Scientist: The target is orotate phosphoribosyltransferase from Candidatus Shapirobacteria.

Target sequence: MNRIELAKLLKERCGGKIVIQPWGQPVAMFDRKMMGKDPMLLSKICNFMAEKIPEETEIIAGIGIGGIDFARGIAKRSGRKLIILEKDELGKLFIERDLKLGGKEIMLIDDTVCRGDKAILAKRIVENSYPGCKASDLSVVVSRGKVFENRLRESGIRVRALFDGEDLR

Starting binder: GYTEEEREAITEDIKDILQIILYDITNGENPNAKGFSPSEIESIKKELKRALTEKLSFEELVEIGKKYLGLA

Computed backbone of the complex, before any changes:
């Protein structure tokens, strides 16, 4: 399955419509559960995302429930180390494992990005927990809107989206 | 009106916004909070913690999200 065929399948199964957020911002809505629960979709998505990992990246970091399965698949395919950021009972992100990381490059993984708030928070938590590490990359399956572009750039995060959500509706 | 799936997605987006605001205010690093008194900062932190820990109605959570969006 090539990238164009995957985009068509994602549009058919997971895409759908523009939703106006309560503050007026239009964003593409997706069935995020379908993207992560269909083993064939998960496998194909991880194959494409693993091809785009910068050579200097040493660690794959999954953000929350939405990012974990993709991060596992990408880490396995690329032979890179895996860390997981989970949410506690208060919804606060924390690193699940205590790893000794020093001077390492980290790529953050999530299923989607809208404003980039979760990725920016994940970067702060990881770099504060491991002062020698840099979380300078985010890779997502689908971008939602364009608001994240300036916000992530200003936070020192290079973003890669496998698909633009506008193209999947 | 929003469908239940839309409400869930919007709720998650709002909570992500509130989480980074709370993190930055707690660490004294939110430049958009410049000009709030210490008592105002504590009031904001209290409201954010309530929104993140209690089962608020969707409508109330949306109002809190709108109120604090500019601090994110």
């Amino acid at each position: 399955m090539n990238r164009i065929e995957l985009a068509k399948l994602l549009k058919e199964r997971c895409g759908g419509k523009i939703v106006i957020q309560p503050w007026g911002q239009p964003v593409a809505m997706f069935d995020r559960k379908m993207m992560g629960k269909d083993p064939m979709l998960l496998s194909k998505i991880c194959n494409f995302m693993a091809e785009k990992i910068p050579e200097e990246t040493e660690i794959i970091a999954g953000i929350g429930i939405g990012g974990i399965d993709f991060a596992r698949g990408i880490a396995k395919r690329s032979g890179r180390k895996l860390i997981i950021l989970e949410k506690d009972e208060l919804g606060k992100l924390f690193i699940e494992r205590d790893l000794k990381l020093g001077g390492k490059e980290i790529m953050l993984i999530d299923d989607t990005v809208c404003r980039g708030d979760k990725a920016i928070l994940a970067k702060r938590i990881v770099e504060n927990s491991y002062p020698g590490c840099k979380a300078s990359d985010l890779s997502v399956v689908v971008s939602r809107g364009k608001v994240f572009e300036n916000r992530l750039r200003e936070s020192g995060i290079r973003v890669r989206a496998l698909f633009d959500g506008e193209d999947l509706r | 009106g929003y469908t239940e799936e839309e409400r869930e997605a919007i709720t998650e987006d709002i909570k992500d916004i509130l989480q980074i605001i709370l993190y930055d205010i707690t660490n004294g690093e939110n430049p958009n909070a410049k000009g709030f008194s210490p008592s105002e900062i504590e009031s904001i932190k209290k409201e954010l913690k309530r929104a993140l820990t209690e089962k608020l109605s969707f409508e109330e959570l949306v109002e809190i999200g709108k109120k604090y969006l500019g601090l994110a």

Colleague: All structures and binding effects here are computed rather than measured, and may be mistaken.

Scientist: Does the I44->V + L69->R variant retain less predicted affinity than the starting binder?

Colleague: Yes, less. Binder position 44, in helix 2, makes no steady contact either way. R69, in helix 3, rests on target W23 as leucine does, but brings positive charge near target R115, so repulsion is plausible. The start remains the parent sequence.

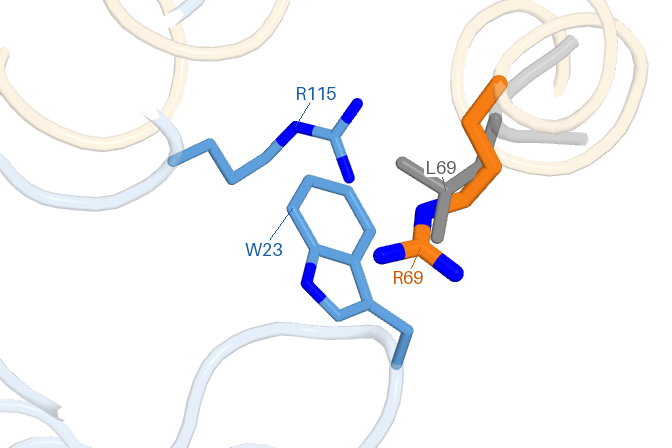
L69->R beside target W23 and R115, with the old side chain gray, the new one orange and target residues blue. Here and below, any dashes link polar atoms that lie close in one sampled model; some don't hold up in repeat predictions, and the text doesn't count them.

Scientist: Is I17->T + A72->V predicted to bind less well than the parent sequence?

Colleague: No, about as well, so the parent stays. In helix 1, position 17 trades packing on target W23 and R115 for hydrogen bonds to R115 and D117. The terminal valine settles against target R151. Gains and losses may cancel.

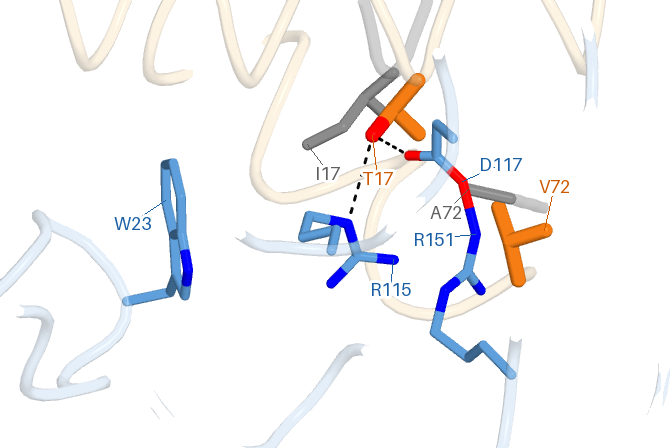
I17->T + A72->V with target W23, R115, D117 and R151.

Scientist: How's predicted binding affected by T3->Y + Y23->L?

Colleague: Very negatively. Loop position 3 only grazes target K17 either way. Binder Y23, in helix 1, lies across target L121, R124 and I125 and hydrogen-bonds to N128. Leucine, shorter and without a hydroxyl, merely brushes R124, which probably explains the drop.

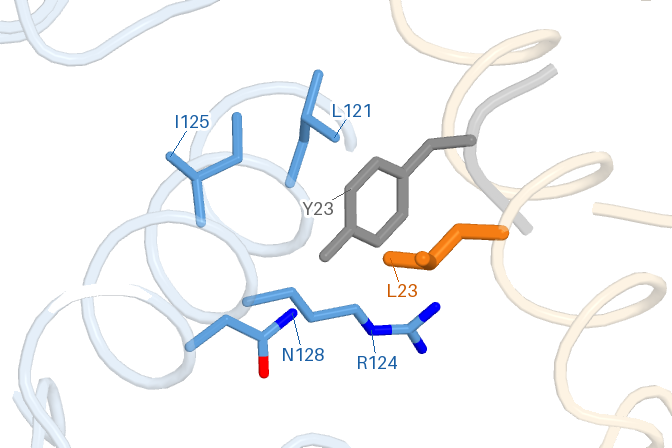
Y23->L with target L121, R124, I125 and N128.

Scientist: Does E6->L + I14->M retain less modelled affinity?

Colleague: Yes, far less. Both sit in helix 1. L6 keeps glutamate's packing on target V19 and M29 but loses its salt bridge to K17, while M14 still meets target W23. Binder Q19 also loses its hydrogen bonds to the target backbone. Neither swap can be singled out.

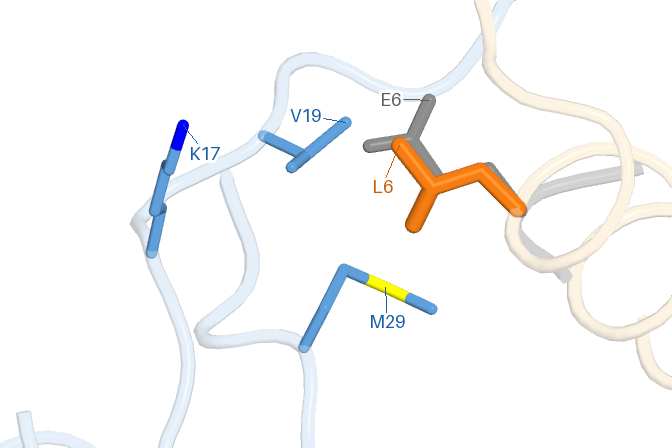
E6->L with target K17, V19 and M29.

Scientist: Is I14->Y + L69->F expected to bind less well?

Colleague: Yes, much less well. Both rings keep contact with target W23, with Y14 adding target P22 and F69 adding R115. Yet binder D13, Q19 and Y23 each lose a contact, suggesting that the extra bulk displaces helix 1.

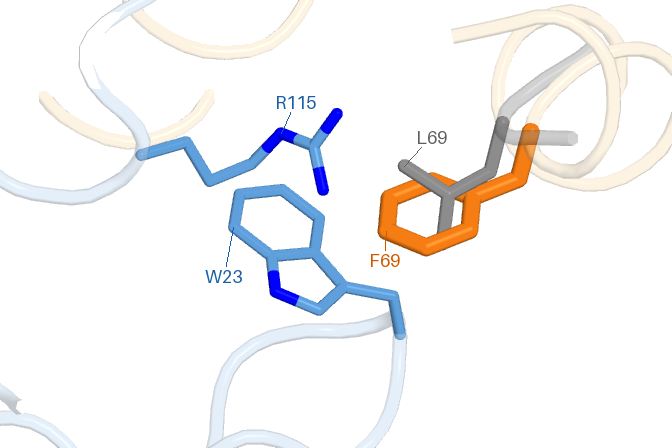
L69->F with target W23 and R115.

Scientist: What does Y2->V + D24->L do to predicted binding?

Colleague: It weakens it greatly. Binder Y2, in the opening loop, packs on target V19 and P22 and hydrogen-bonds to the backbone of target I20; valine holds none of these. In helix 1, L24 touches target R124 without aspartate's salt bridge, though binder E29 picks one up.

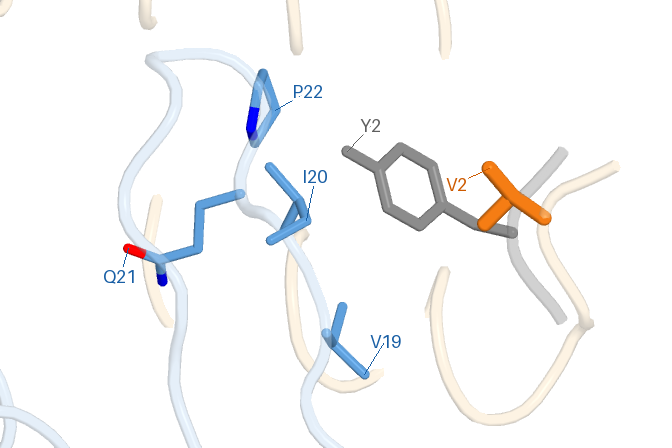
Y2->V with target V19, I20, Q21 and P22.

Scientist: Does E5->L + D13->N + D24->N + L69->G retain less computed affinity?

Colleague: Yes, far less, and no reliable binding arrangement emerges. In the parent, helix 1 residues D13 and D24 pair with target R144 and R124, L69 covers target W23, and E5 grazes M29. Removing those charges and the leucine together may be too much.

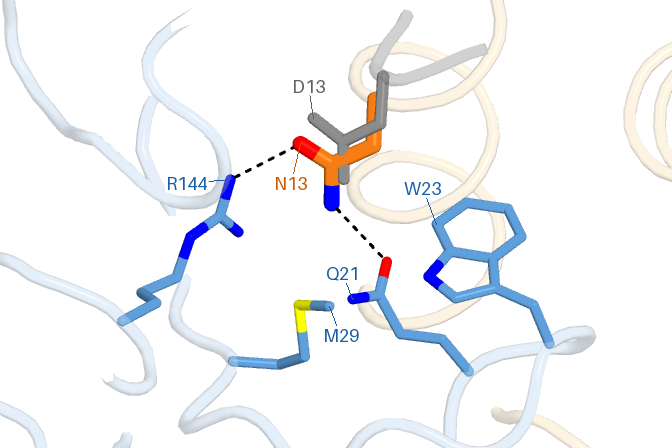
D13->N with target Q21, W23, M29 and R144.

Scientist: Is Q19->Y + L69->Y predicted to bind less well?

Colleague: Yes, less well. Binder Q19, in helix 1, hydrogen-bonds to the backbone of target L90 and G91; tyrosine instead leans on target K92 and L121. Y69 keeps target W23 and adds a backbone hydrogen bond to R115, but binder Y23 loses target I125. The new packing apparently fails to compensate.

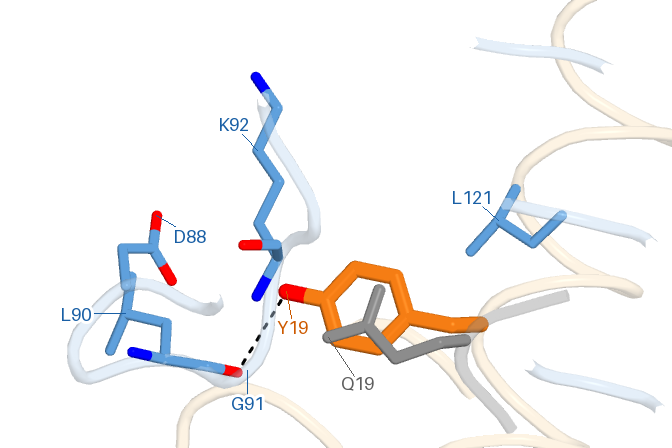
Q19->Y with target D88, L90, G91, K92 and L121.

Scientist: How's modelled binding affected by E6->I + Y23->M?

Colleague: Very negatively. I6 keeps only target V19, and M23 only target I125. A flexible methionine seems a poor substitute for the broad ring and its hydrogen bond, though the swaps come together.

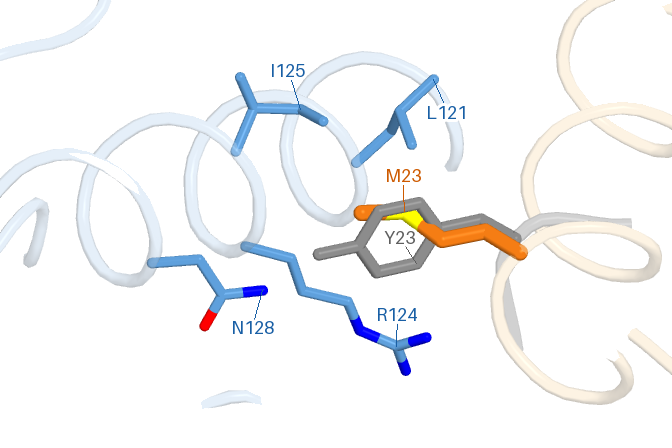
Y23->M with target L121, R124, I125 and N128.

Scientist: Does E5->M + D13->S + D16->Y + I17->K retain less predicted affinity?

Colleague: Yes, far less. M5 stays peripheral, and S13 gives up target Q21 and R144. Y16, in helix 1, exchanges a salt bridge to target K87 for packing on L93 and L121. Binder K17 pairs with target D117 but sits near positive R115. The charges may now suit this basic surface less well.

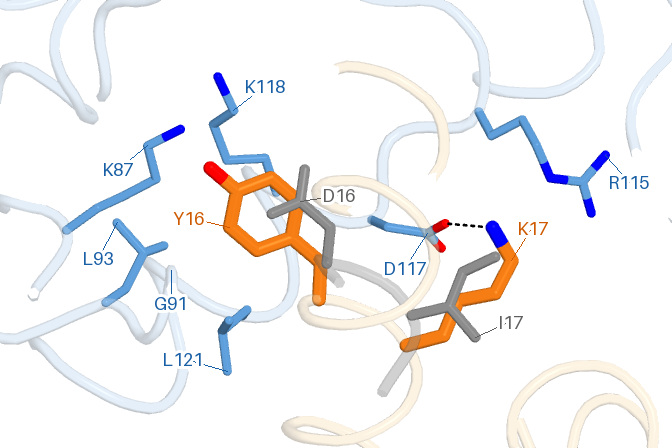
D16->Y + I17->K with target K87, R115, D117, K118 and L121.

Scientist: Is A9->I + D13->S expected to bind less well?

Colleague: No, better, and it becomes the parent sequence. Alanine in helix 1 makes no steady contact, whereas I9 reaches target M29. S13 gives up target Q21 and R144, binder Q19 switches its hydrogen bonds to target K87 and the E89 backbone, and binder L22 meets target L90. The added hydrophobic packing plausibly helps.

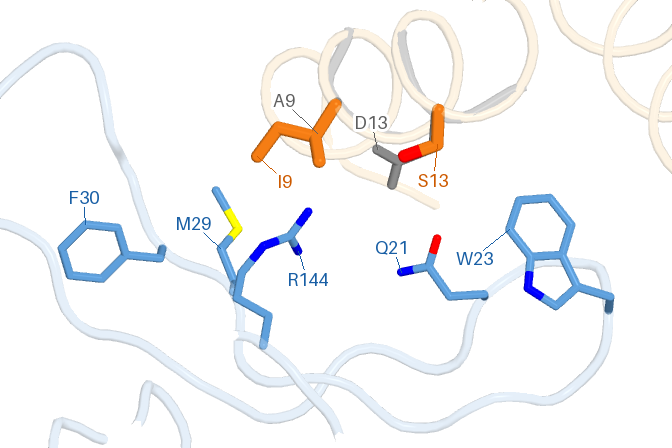
A9->I + D13->S with target Q21, W23, M29, F30 and R144.

Scientist: How does I20->L + G65->H affect predicted binding?

Colleague: Negatively, so the parent stays. L20, in helix 1, keeps target D117, I120 and L121 but loses R124. H65, in helix 3, reaches target W23 where glycine does not, while binder I14 loses that contact. Histidine may be crowding it out.

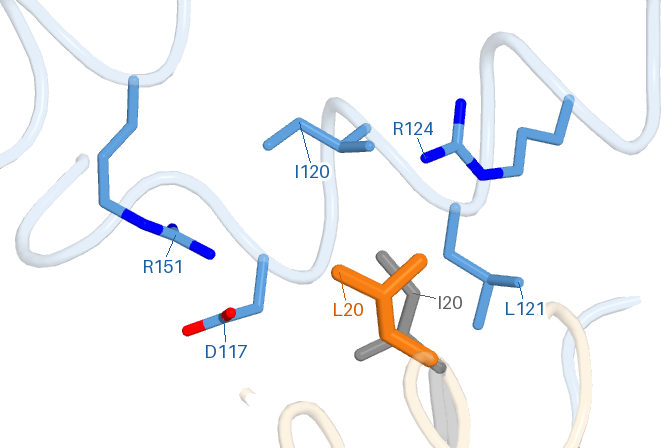
I20->L with target D117, I120, L121, R124 and R151.

Scientist: Does Y2->V + E6->D + I14->V + V62->L retain less modelled affinity?

Colleague: Yes, far less. V2 again loses the tyrosine's hold, and D6 keeps the bridge to target K17 but stops packing on V19 and M29. V14 still touches target W23, and L62, in helix 3, still touches P22. Lost coverage of the target's strands is a likely cause.

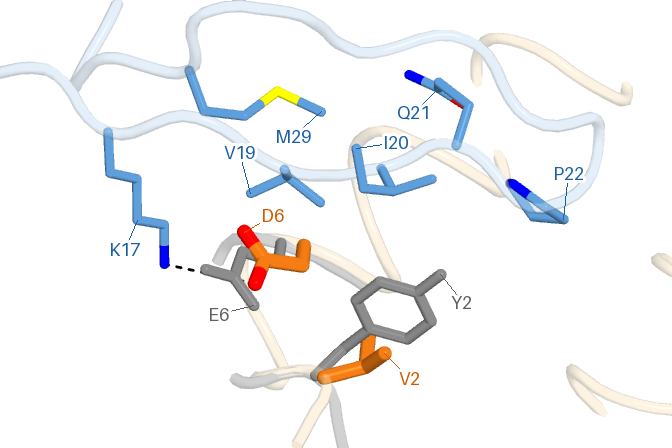
Y2->V + E6->D with target K17, V19, I20, P22 and M29.

Scientist: Is I9->W + I17->Y + Q19->D + I20->K predicted to bind less well?

Colleague: Yes, much less well, and the binder shifts. W9 spreads from target M29 onto F30 and R144, Y17 keeps only W23, and D19 leaves the target's L90 loop for R115 and R151. K20 loses isoleucine's packing entirely, perhaps because a charge suits target I120 and L121 poorly.

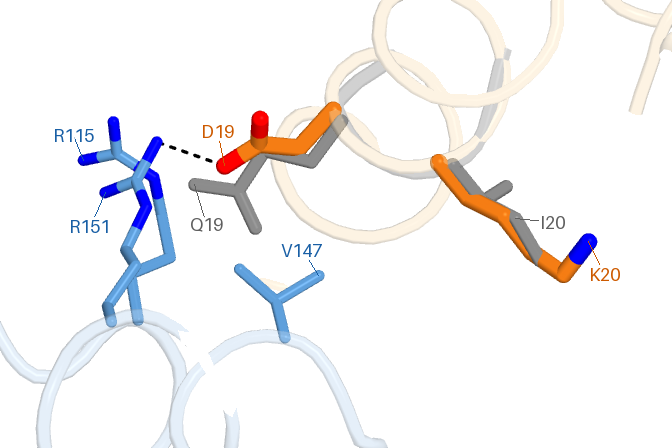
Q19->D + I20->K with target R115, V147 and R151, the old binder overlaid on the new pose.

Scientist: How's computed binding affected by S13->D + I20->L + F36->K + T53->S?

Colleague: Positively, making this the parent sequence. D13 restores the salt bridge to target R144, and L20 again packs on target D117, I120 and L121 without R124. Loop position 36 has no steady contact either way, and S53, in helix 2, loosens from target L90. The restored bridge may contribute, but no swap is isolated.

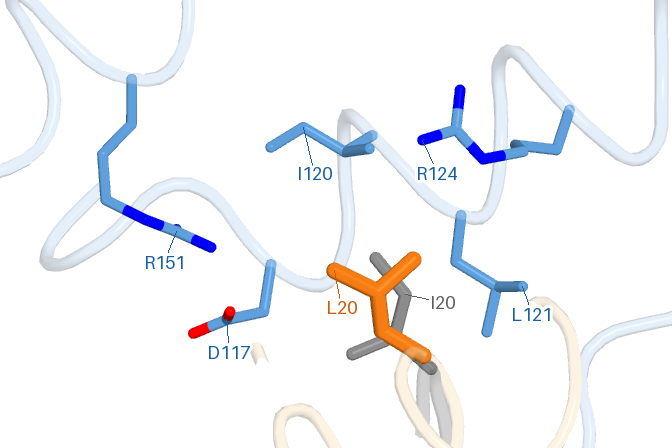
I20->L with target D117, I120, L121, R124 and R151.

Scientist: Does I9->E + I14->V + Y23->K + D24->E retain less predicted affinity?

Colleague: Yes, far less, with no dependable placement on the target. Charges replace the side chains covering target M29 and the L121 helix, which probably matters more than the milder swaps beside target W23 and R124.

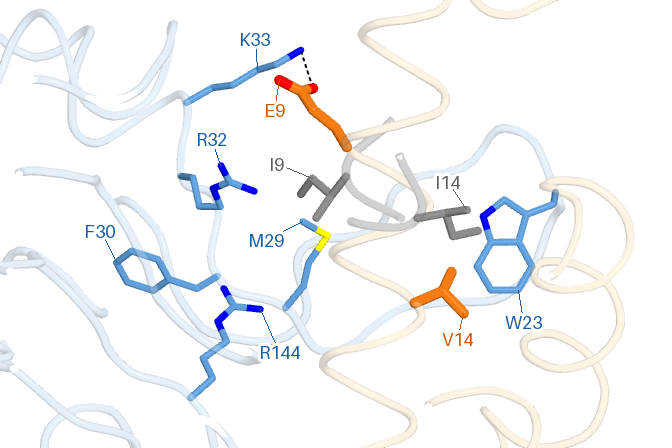
I9->E + I14->V with target W23, M29, F30, R32, K33 and R144.

Scientist: Is E6->I + I9->V + E12->D + L52->M expected to bind less well?

Colleague: No, about as well, and the parent stays. I6 loses the bridge to target K17 but packs on V19 and M29, so that bridge looks dispensable here. V9 keeps target M29 and adds R32, D12 in helix 1 preserves the bridge to R32, and position 52 in helix 2 still just grazes target L90.

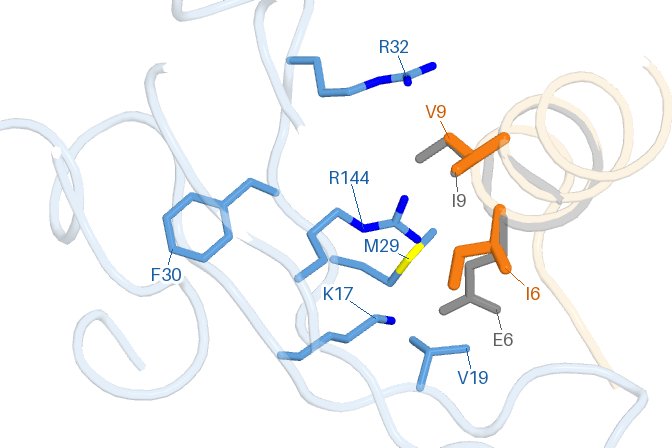
E6->I + I9->V with target K17, V19, M29 and R32.

Scientist: How's predicted binding affected by E6->Y + I17->G + L20->V + L69->A?

Colleague: Negatively. Y6 trades the bridge to target K17 for packing on M29, and V20 keeps leucine's partners. G17 and A69 both stop packing on target W23 and R115, though A69 makes a backbone hydrogen bond to R115. Uncovering that patch probably costs, and glycine may also loosen the helix.

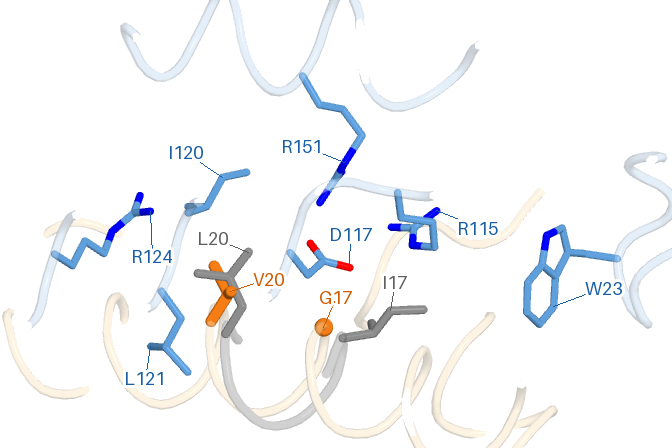
I17->G + L20->V with target W23, R115, D117, I120 and L121.

Scientist: Which design comes out best overall?

Colleague: The one carrying A9->I + I20->L + F36->K + T53->S, with D13 restored. It is predicted to bind far better than the start, with a confidently modelled interface.

Final binder: GYTEEEREIITEDIKDILQLILYDITNGENPNAKGKSPSEIESIKKELKRALSEKLSFEELVEIGKKYLGLA

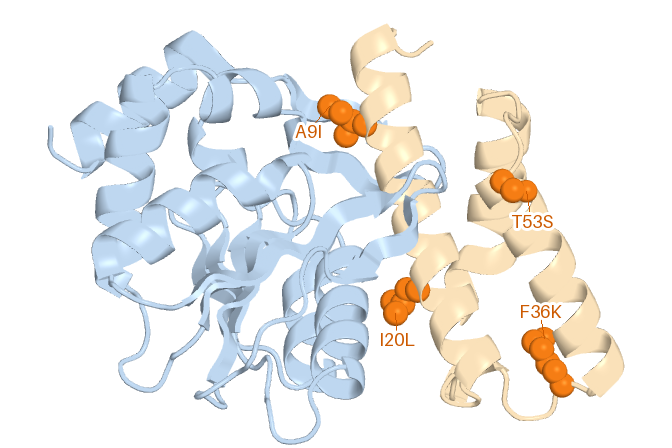
The final complex, with the target pale blue, the binder pale orange and side chains that differ from the start as orange spheres.

Scientist: What does this target want from a binder?

Colleague: The predictions favor a long first helix with tyrosines near both ends: binder Y2 against target V19 and P22, and binder Y23 across target L121, R124 and I125. Between them, they favor aliphatic side chains at binder 9 for target M29, at 20 for target I120 and L121, and at 14 and 17, joined by L69, around target W23. Threonine appears tolerable at 17.

Acidic binder residues 12, 13, 16 and 24 match target R32, R144, K87 and R124, while binder Q19 hydrogen-bonds to the L90 loop. Some bridges, including those from positions 6 and 13, can be traded when packing is gained alongside.

The predictions disfavor losing either tyrosine, placing positive charge near target R115, putting charges on the hydrophobic patches, and either crowding or uncovering target W23. Since every trial combines swaps, these preferences remain inferences.